Mutating a minibinder against a NUDIX domain-containing protein

The starting design is a glutamate-rich minibinder of 93 residues, and the prediction cannot settle where it sits on its target, a NUDIX domain-containing protein from Calditrichota. Every structure here is computed, and every effect reflects how a modelled interface is rated, with nothing measured.

Target sequence: MKSAKQANHETGARQKPEIGVGAVIMRNGRVLLVKRKNPPAENQWAIPGGRLRLGESLRRAAEREVKEETGIDIKAGEIVHVFEVIDRDAQGNIRFHYVIVDVRGEYLSGEPQPGDDALEAGWFSPHDLRGMEVNSSTREMLAEKFNFY

Starting binder sequence: GESEDESENEEWLEHAFEELMAAMEEYMEEMRESGEVDREELEALMQLAFVLGDYYEEYFGDDASEELQEAFEEAVAIFFQMIAEAAEVEAES

Backbone model:
Amino acid sequence: MKSAKQANHETGARQKPEIGVGAVIMRNGRVLLVKRKNPPAENQWAIPGGRLRLGESLRRAAEREVKEETGIDIKAGEIVHVFEVIDRDAQGNIRFHYVIVDVRGEYLSGEPQPGDDALEAGWFSPHDLRGMEVNSSTREMLAEKFNFY
Amino acid sequence: GESEDESENEEWLEHAFEELMAAMEEYMEEMRESGEVDREELEALMQLAFVLGDYYEEYFGDDASEELQEAFEEAVAIFFQMIAEAAEVEAES
Repeated sequence: MKSAKQANHETGARQKPEIGVGAVIMRNGRVLLVKRKNPPAENQWAIPGGRLRLGESLRRAAEREVKEETGIDIKAGEIVHVFEVIDRDAQGNIRFHYVIVDVRGEYLSGEPQPGDDALEAGWFSPHDLRGMEVNSSTREMLAEKFNFY
Repeated sequence: GESEDESENEEWLEHAFEELMAAMEEYMEEMRESGEVDREELEALMQLAFVLGDYYEEYFGDDASEELQEAFEEAVAIFFQMIAEAAEVEAES
């Protein structure tokens, strides 16, 4: 029987948070969203984003992730929202811990084409969101920070 | 062990403080140019600073390497500079 210390090591239990960067891109009254392929928000709609890499700026990470997931070119701007996501298993062990930094993005070019961690990608109006399974953090941020209801 | 895992955690947090500082410096430049305080961006930067500061205190504090402690202290100094500049801009507008 393995010790709790050894079990944490084998499950990849790194205890540090990671920084995630998301981008809020508004165009013609619509927001750019992706349908997530992987946990934690698997099969939910959310703003595009992913992990910050060591040596990468927040703005660069946002631009890279949007391009990878949607094919859209953007110019990243200011930070508009910060929050934490802490996910635990049934035993209370942390599976992942993110500090999420959301930045505003200015649309430059392209049409949404899902890639990387995206099953689908597109532009959606507030009305469209009513029929979609949107990640609660994304829905809350859009409503509170952008009055996007 | 201990030294390798702590080094990775310290490098991660040092990088995070550097990104926070860069974002605060860019914000101050934008604020100086516009003459306006973007309250939503200010609040977001404050939240990032508090989350990273809380992580620093909880997991390192007095045990932090000299390099990490210096990054933390520099981030704090820039944070207070940003707050002071935002207050000055609001007073002038």

1. What happens on changing Gln47 to Lys in the binder's second helix? With no reliable pose, Gln47 has no known partners. The mutant outperforms the start in silico and is kept. Lys47 lies against Val82 on a target strand. Its long hydrocarbon stem can cover a nonpolar side chain, and its positive charge may also suit so acidic a binder.

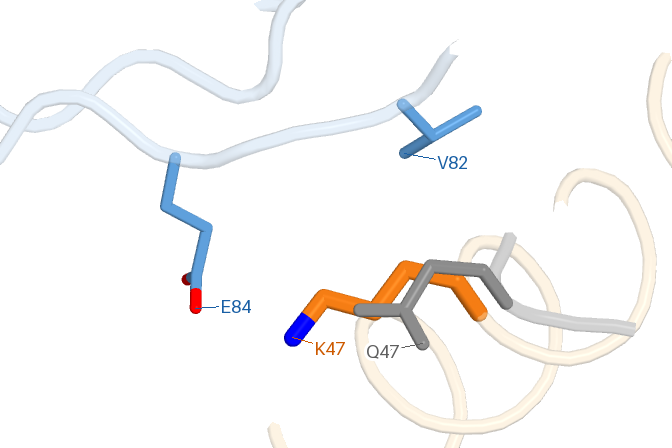
Gln47 to Lys near Val82 and Glu84, with the old side chain gray, the new one orange and the target's residues blue, as in all the close-ups. Dashes in these pictures mark polar contacts in a single prediction; the text goes by what most predictions agree on, which may be fewer bonds.

2. What comes of Asp38 to Asn? This binder loop residue sits close to the like charge of target Glu78. The replacement is predicted to improve binding greatly and is carried forward. Asn38 has no lasting contact with the target, so the gain probably comes from removing repulsion while keeping a side chain of similar shape.

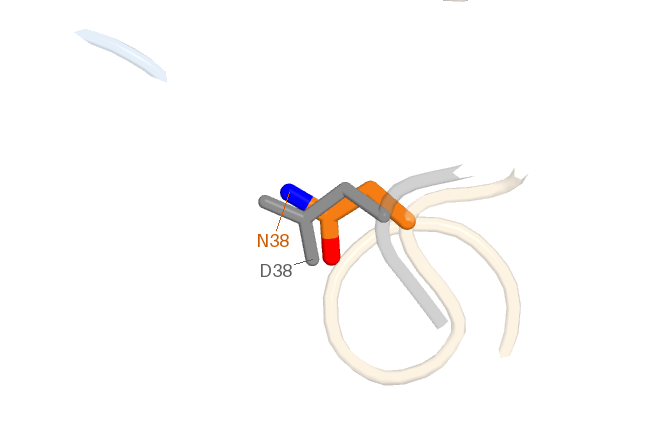
Asp38 to Asn, with no target residue near enough to draw.

3. How does the binder take Glu2 to Arg, Glu26 to Lys and Glu58 to Arg together? Glu2 has no regular partner, Glu26 in the first helix forms a salt bridge with target Arg59, and Glu58 only grazes target Lys5. The mutant underperforms in silico and is set aside. Neither new arginine holds on to the target, while Lys26 brings a positive charge against Arg59. Turning attraction into repulsion is the likeliest cause, though the replacements are not tested separately.

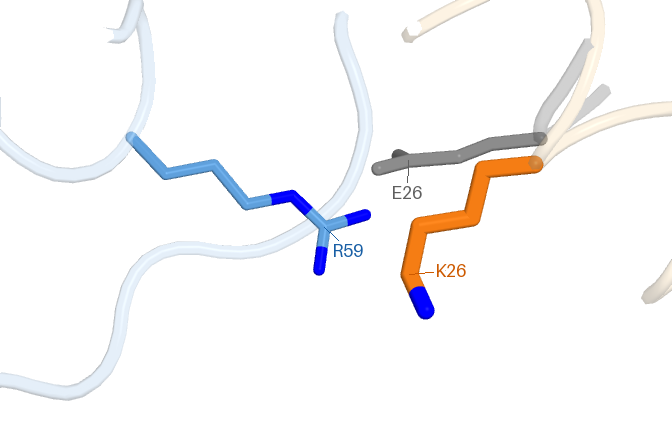
Glu26 to Lys beside target Arg59.

4. What does Trp12 to Val do in the first helix? The tryptophan rests on target Lys16, Pro17 and Ile19. Binding is predicted to be severely impaired, so Trp12 stays. Valine only brushes target Ile19 and Leu54, the binder shifts, and its His15 and Ala44 lose their packing on target Glu56 and His81, respectively. In this design, the large ring seems to supply nonpolar coverage that steadies the whole pose.

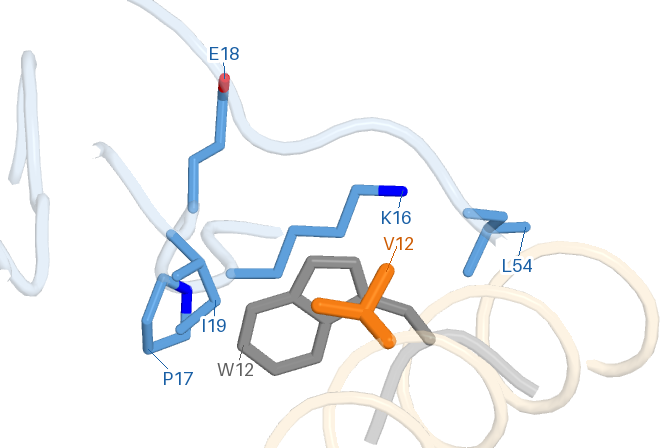
Trp12 to Val among target Lys16, Pro17, Ile19 and Leu54.

5. And His15 to Val, a turn further along? The histidine lies along the target loop of Leu54, Gly55 and Glu56, hydrogen bonding to the backbone of the last two. This mutant heavily underperforms the best design so far in silico and is dropped. Val15 hardly reaches Gly55 and Glu56. Exposed loop backbone favors a polar partner, and valine has no side-chain group to make those bonds.

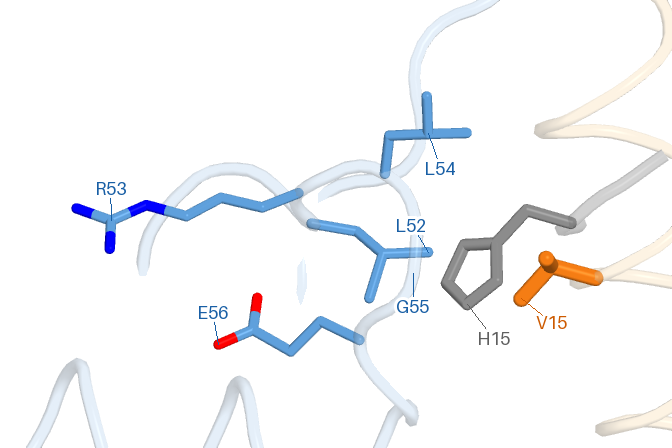
His15 to Val beside target Leu54, Gly55 and Glu56.

6. What follows from Glu6 to Asp? Early in the first helix, Glu6 makes a salt bridge with target Arg14. Predicted binding is about the same, and the replacement is not adopted. The shorter Asp6 keeps no steady contact, which suggests the bridge contributes little, as is common for charge pairs exposed to water.

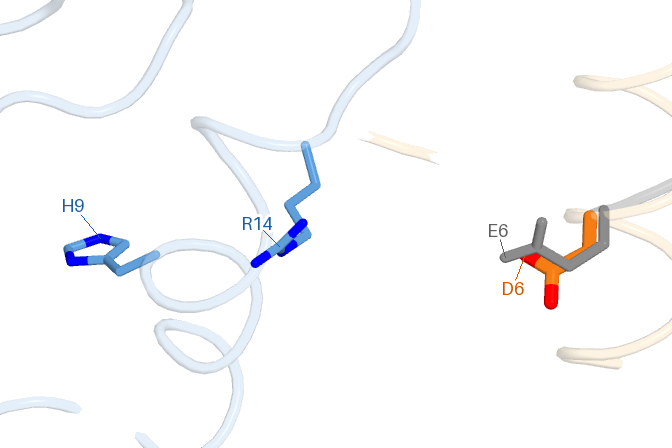
Glu6 to Asp near target His9 and Arg14.

7. How does Glu57 to Leu fare? This residue of the second helix has no consistent contact with the target. The mutant ties, more or less, with the best design so far in silico, and Glu57 remains. Leucine finds no partner either, so its nonpolar surface presumably has nothing on the target to bury itself against.

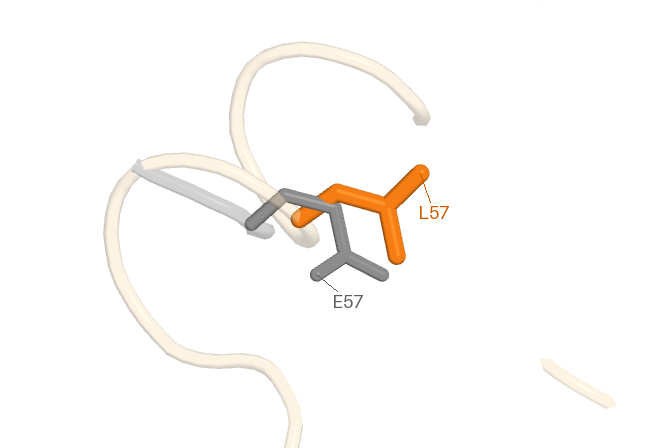
Glu57 to Leu, with no target residue within drawing range.

8. What is the effect of Val51 to Tyr? From the second helix, Val51 touches Glu84 and Val99 on the target's strands. Little changes in the predicted binding, and valine is retained. Tyr51 keeps those partners and spreads onto target Val82 and Phe83. Binder Ala44 also gains Val82, while binder Trp12 loses target Lys16. There appears to be room for a ring here, but the extra contact brings no net benefit.

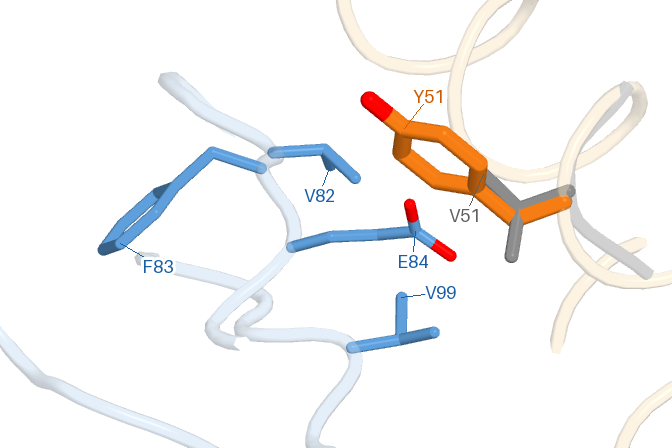
Val51 to Tyr over target Val82, Phe83, Glu84 and Val99.

9. Where does Phe60 to Glu lead? Phe60, in the second helix, has no stable target contact. The replacement is predicted to impair binding and is discarded. Glu60 just skims target Lys5, and the contacts do not explain the loss. One possibility is that phenylalanine supports the binder's own fold.

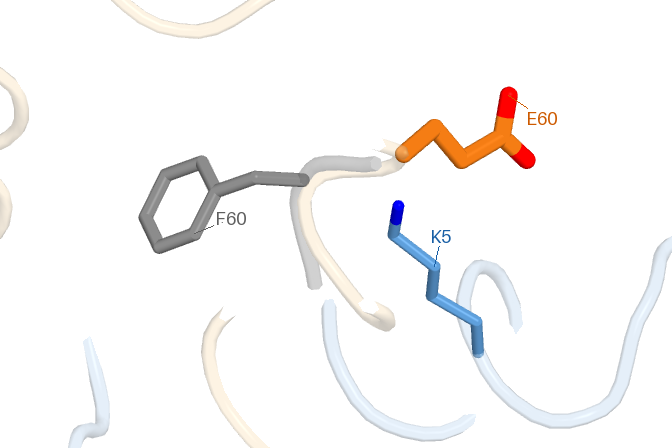
Phe60 to Glu near target Lys5.

10. What about Glu41 to Asn? Near the start of the second helix, Glu41 leans on target Glu78. In silico the mutant underperforms, so it is not kept. Asn41 still touches Glu78 and adds a hydrogen bond to the backbone of target Ile79. Binder Ala44 gains packing on target Ile79 and Val80, but binder His15 loses its packing on target Glu56. The shorter side chain may pull this end closer at a cost to the fit elsewhere.

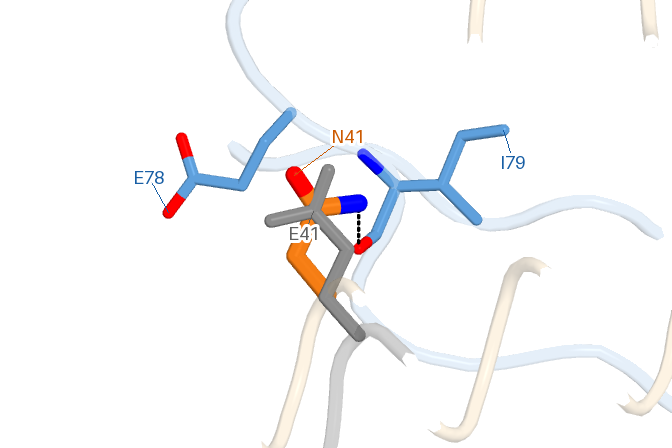
Glu41 to Asn beside target Glu78 and Ile79.

11. How does Glu41 to Asp turn out? It alters the same contact with target Glu78, this time keeping the charge. The prediction is a large impairment of binding, and Glu41 stays. Asp41 puts its negative charge close to that of Glu78. Glutamate is probably long enough to pack while pointing its charge away. Both shorter residues lack that reach, and aspartate adds repulsion as well.

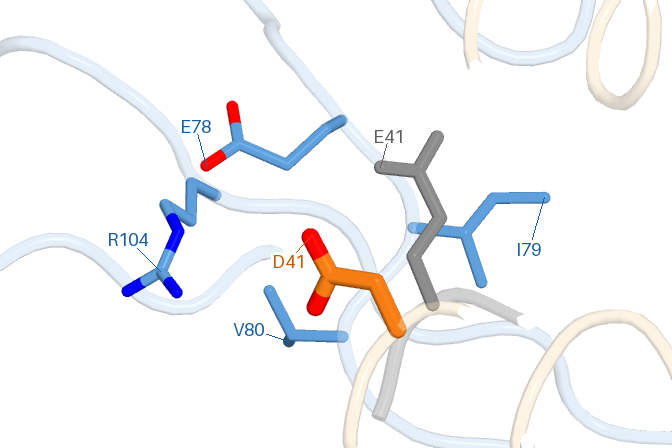
Glu41 to Asp near target Glu78, Ile79, Val80 and Arg104.

12. What results from Leu48 to Glu? The leucine extends from the second helix onto target Val82 and Val101. The mutant underperforms by a wide margin in silico and is rejected. The model can no longer place the binder with confidence. Burying a charge against these valines would mean stripping away its water with nothing to compensate, which probably undoes a central hydrophobic contact.

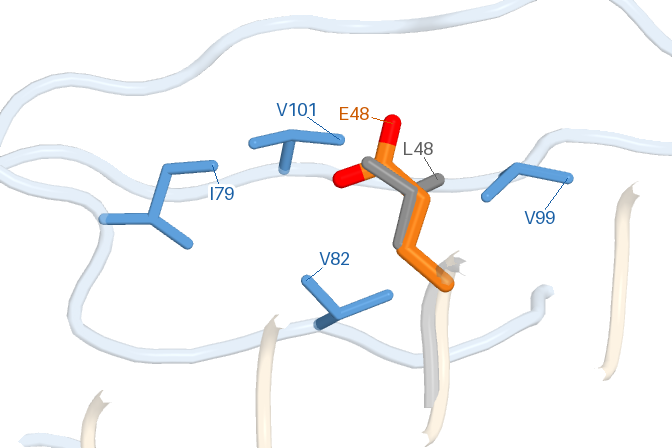
Leu48 to Glu, with the mutant laid onto the earlier design's pose, near target Ile79, Val82, Val99 and Val101.

13. What does the model make of His15 to Trp? The histidine packs along target Leu54 to Glu56 and bonds to the backbone of Gly55 and Glu56. This replacement is predicted to impair binding sharply and is left behind. Trp15 lies on target Leu52 and Leu54 without those hydrogen bonds, while binder Glu11 and Glu19 come off target Leu54 and Leu58, respectively. With both a smaller and a larger residue falling short, the site seems to depend on histidine's particular size and polar geometry.

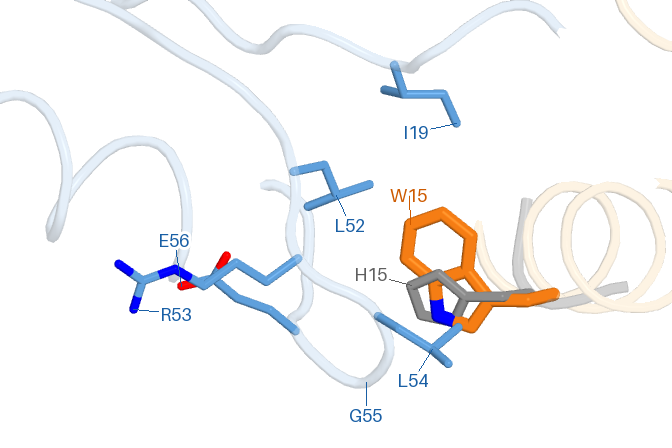
His15 to Trp beside the target stretch from Leu52 to Glu56.

14. How do Trp12 to Phe, Val51 to Ile and Tyr55 to Trp work in combination? On the target, Trp12 covers Lys16, Pro17 and Ile19, Val51 meets Glu84 and Val99, and Tyr55 of the second helix touches Pro17. The mutant outperforms the best design so far in silico and takes its place. Phe12 now sits on target Ile19, Leu52 and Leu54, Ile51 keeps valine's partners, and Trp55 spans Pro17 and Ile19. Binder Lys47 gains a hydrogen bond to the backbone of target Val82, and binder Tyr59 settles on Lys16 and Pro17. The rings may share this nonpolar patch more effectively, but no single replacement can be credited.

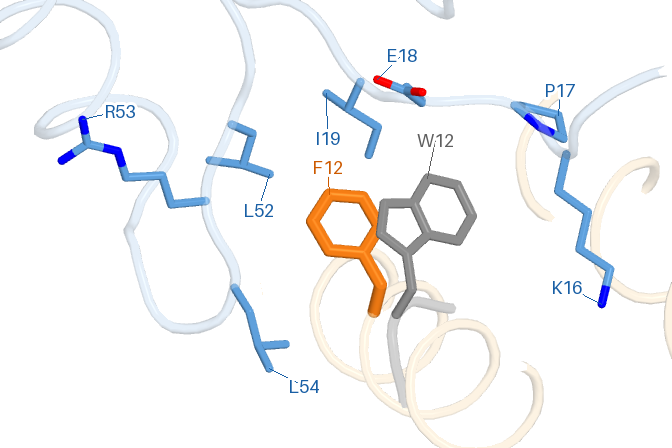
Trp12 to Phe among target Lys16, Pro17, Ile19, Leu52 and Leu54.

15. What happens with Leu13 to Met, Ala44 to Asn and Trp55 to Tyr at once? Leu13 has no steady partner, Ala44 fits against target Ile79 and His81, and Trp55 covers target Pro17 and Ile19. Together they are predicted to impair binding, and none is kept. The pose moves, and Met13 and Phe12 now reach Pro17. Asn44 packs on target Val80 and bonds to its backbone, while Tyr55 touches target Lys16, Pro17 and His97 and bonds to the Lys16 backbone. Binder Tyr59 loses both Lys16 and Pro17. The new hydrogen bonds may not repay the displaced packing, though the blame cannot be divided.

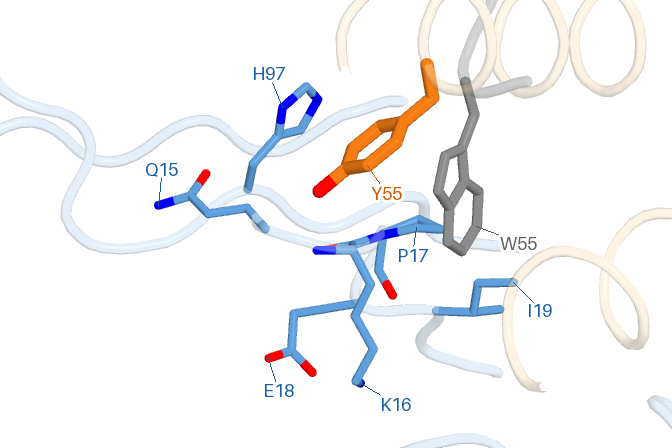
Trp55 to Tyr near target Lys16, Pro17, Ile19 and His97.

16. And Glu19 to Val in the binder's first helix? The glutamate lies against target Ser57 and Leu58 and hydrogen bonds to the Leu58 backbone. The mutant underperforms in silico, so Glu19 is retained. Valine touches only Leu58, and the binder shifts. Leu58 sits at the start of a target helix, where free backbone NH groups typically welcome a carboxylate, an interaction valine cannot offer.

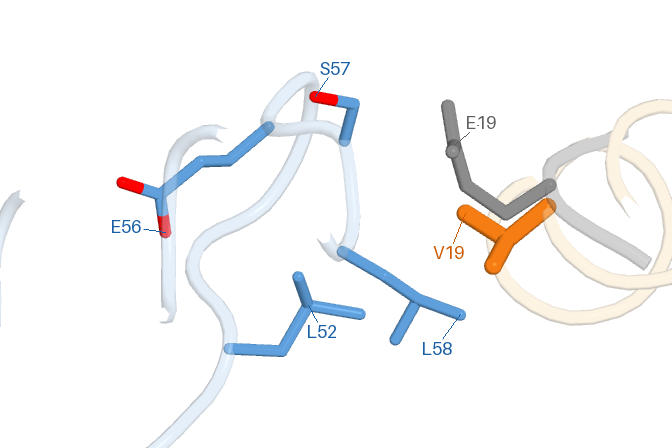
Glu19 to Val beside target Glu56, Ser57 and Leu58.

17. What comes of Glu57 to Gln? The binder's Glu57 still has no regular partner on the target. Predicted binding is essentially unchanged, and the design stays as it is. Gln57 also stays clear of the target. Charged, nonpolar and neutral polar residues all perform alike here, consistent with a position outside the interface.

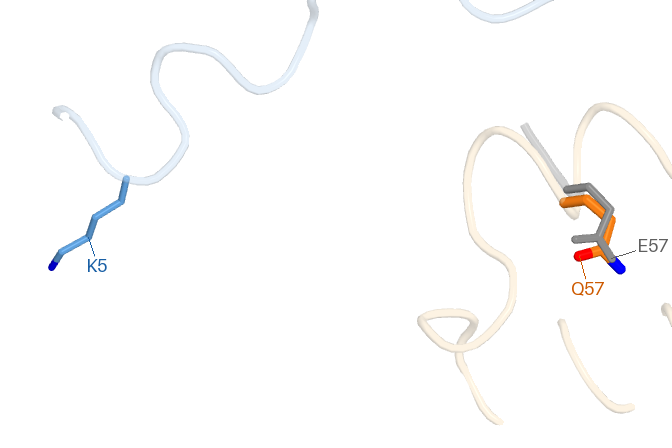
Glu57 to Gln, with target Lys5 nearby.

18. How does Phe12 to Val play out? The binder's phenylalanine rests on target Ile19, Leu52 and Leu54. In silico the mutant is about level with the best design so far, which keeps Phe12. Val12 merely grazes Leu54. Binder His15 picks up target Leu52 but loses its bond to Gly55, and binder Tyr59 loses target Lys16. Valine was very costly here in mutant 4, so the context matters. Perhaps Trp55, which now covers Ile19, makes a ring at position 12 less necessary.

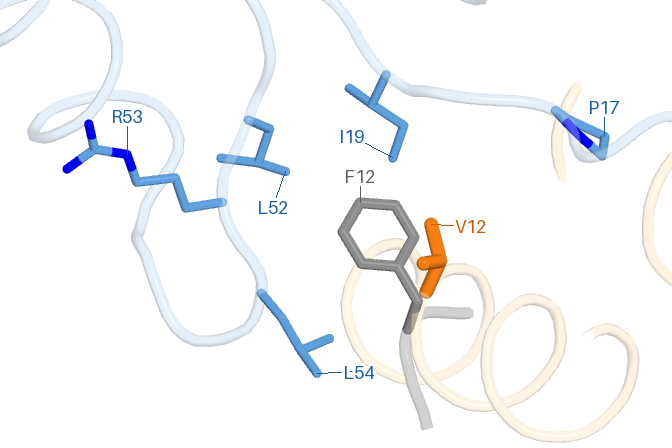
Phe12 to Val near target Ile19, Leu52 and Leu54.

The best design overall is mutant 14, which carries Trp12 to Phe, Asp38 to Asn, Gln47 to Lys, Val51 to Ile and Tyr55 to Trp. It far outperforms the start in silico and has a confidently predicted interface.

Final binder sequence: GESEDESENEEFLEHAFEELMAAMEEYMEEMRESGEVNREELEALMKLAFILGDWYEEYFGDDASEELQEAFEEAVAIFFQMIAEAAEVEAES

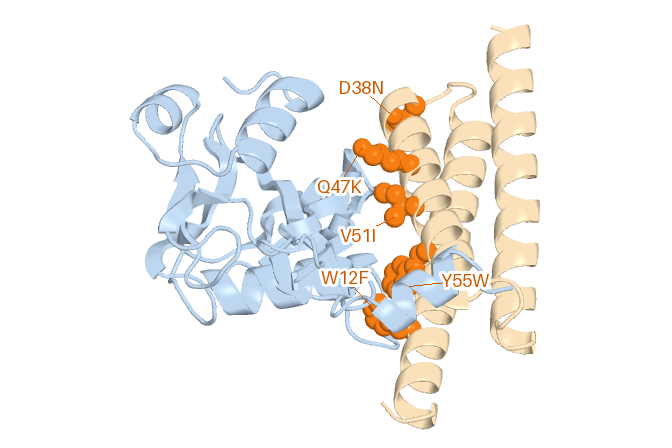
The whole final complex, with the target pale blue, the binder pale orange and the side chains that differ from the start as orange spheres.

What does this target want from a binder? Along its strands, the predictions favor mostly nonpolar packing from the second helix, above all Leu48 on target Val82 and Val101. Around it, binder Ala44 meets Ile79 and His81, Lys47 meets Val82, and Ile51 meets Glu84 and Val99. The target patch of Lys16, Pro17, Ile19, Leu52 and Leu54 favors aromatic cover, shared by binder Phe12, Trp55 and Tyr59, although position 12 tolerates valine in the final setting.

From the first helix, the predictions favor precise polar partners: His15 for the backbone of target Gly55 and Glu56, Glu19 for the backbone of target Leu58, and probably Glu26 for target Arg59. Near target Glu78, they favor a neutral residue at binder position 38 and the long glutamate at 41.

They disfavor a charge at binder position 48, aspartate near target Glu78, nonpolar residues in place of His15 or Glu19, and probably a positive charge facing target Arg59. Binder Phe60 is better kept than made acidic, despite its lack of steady contact, while positions 6 and 57 appear tolerant.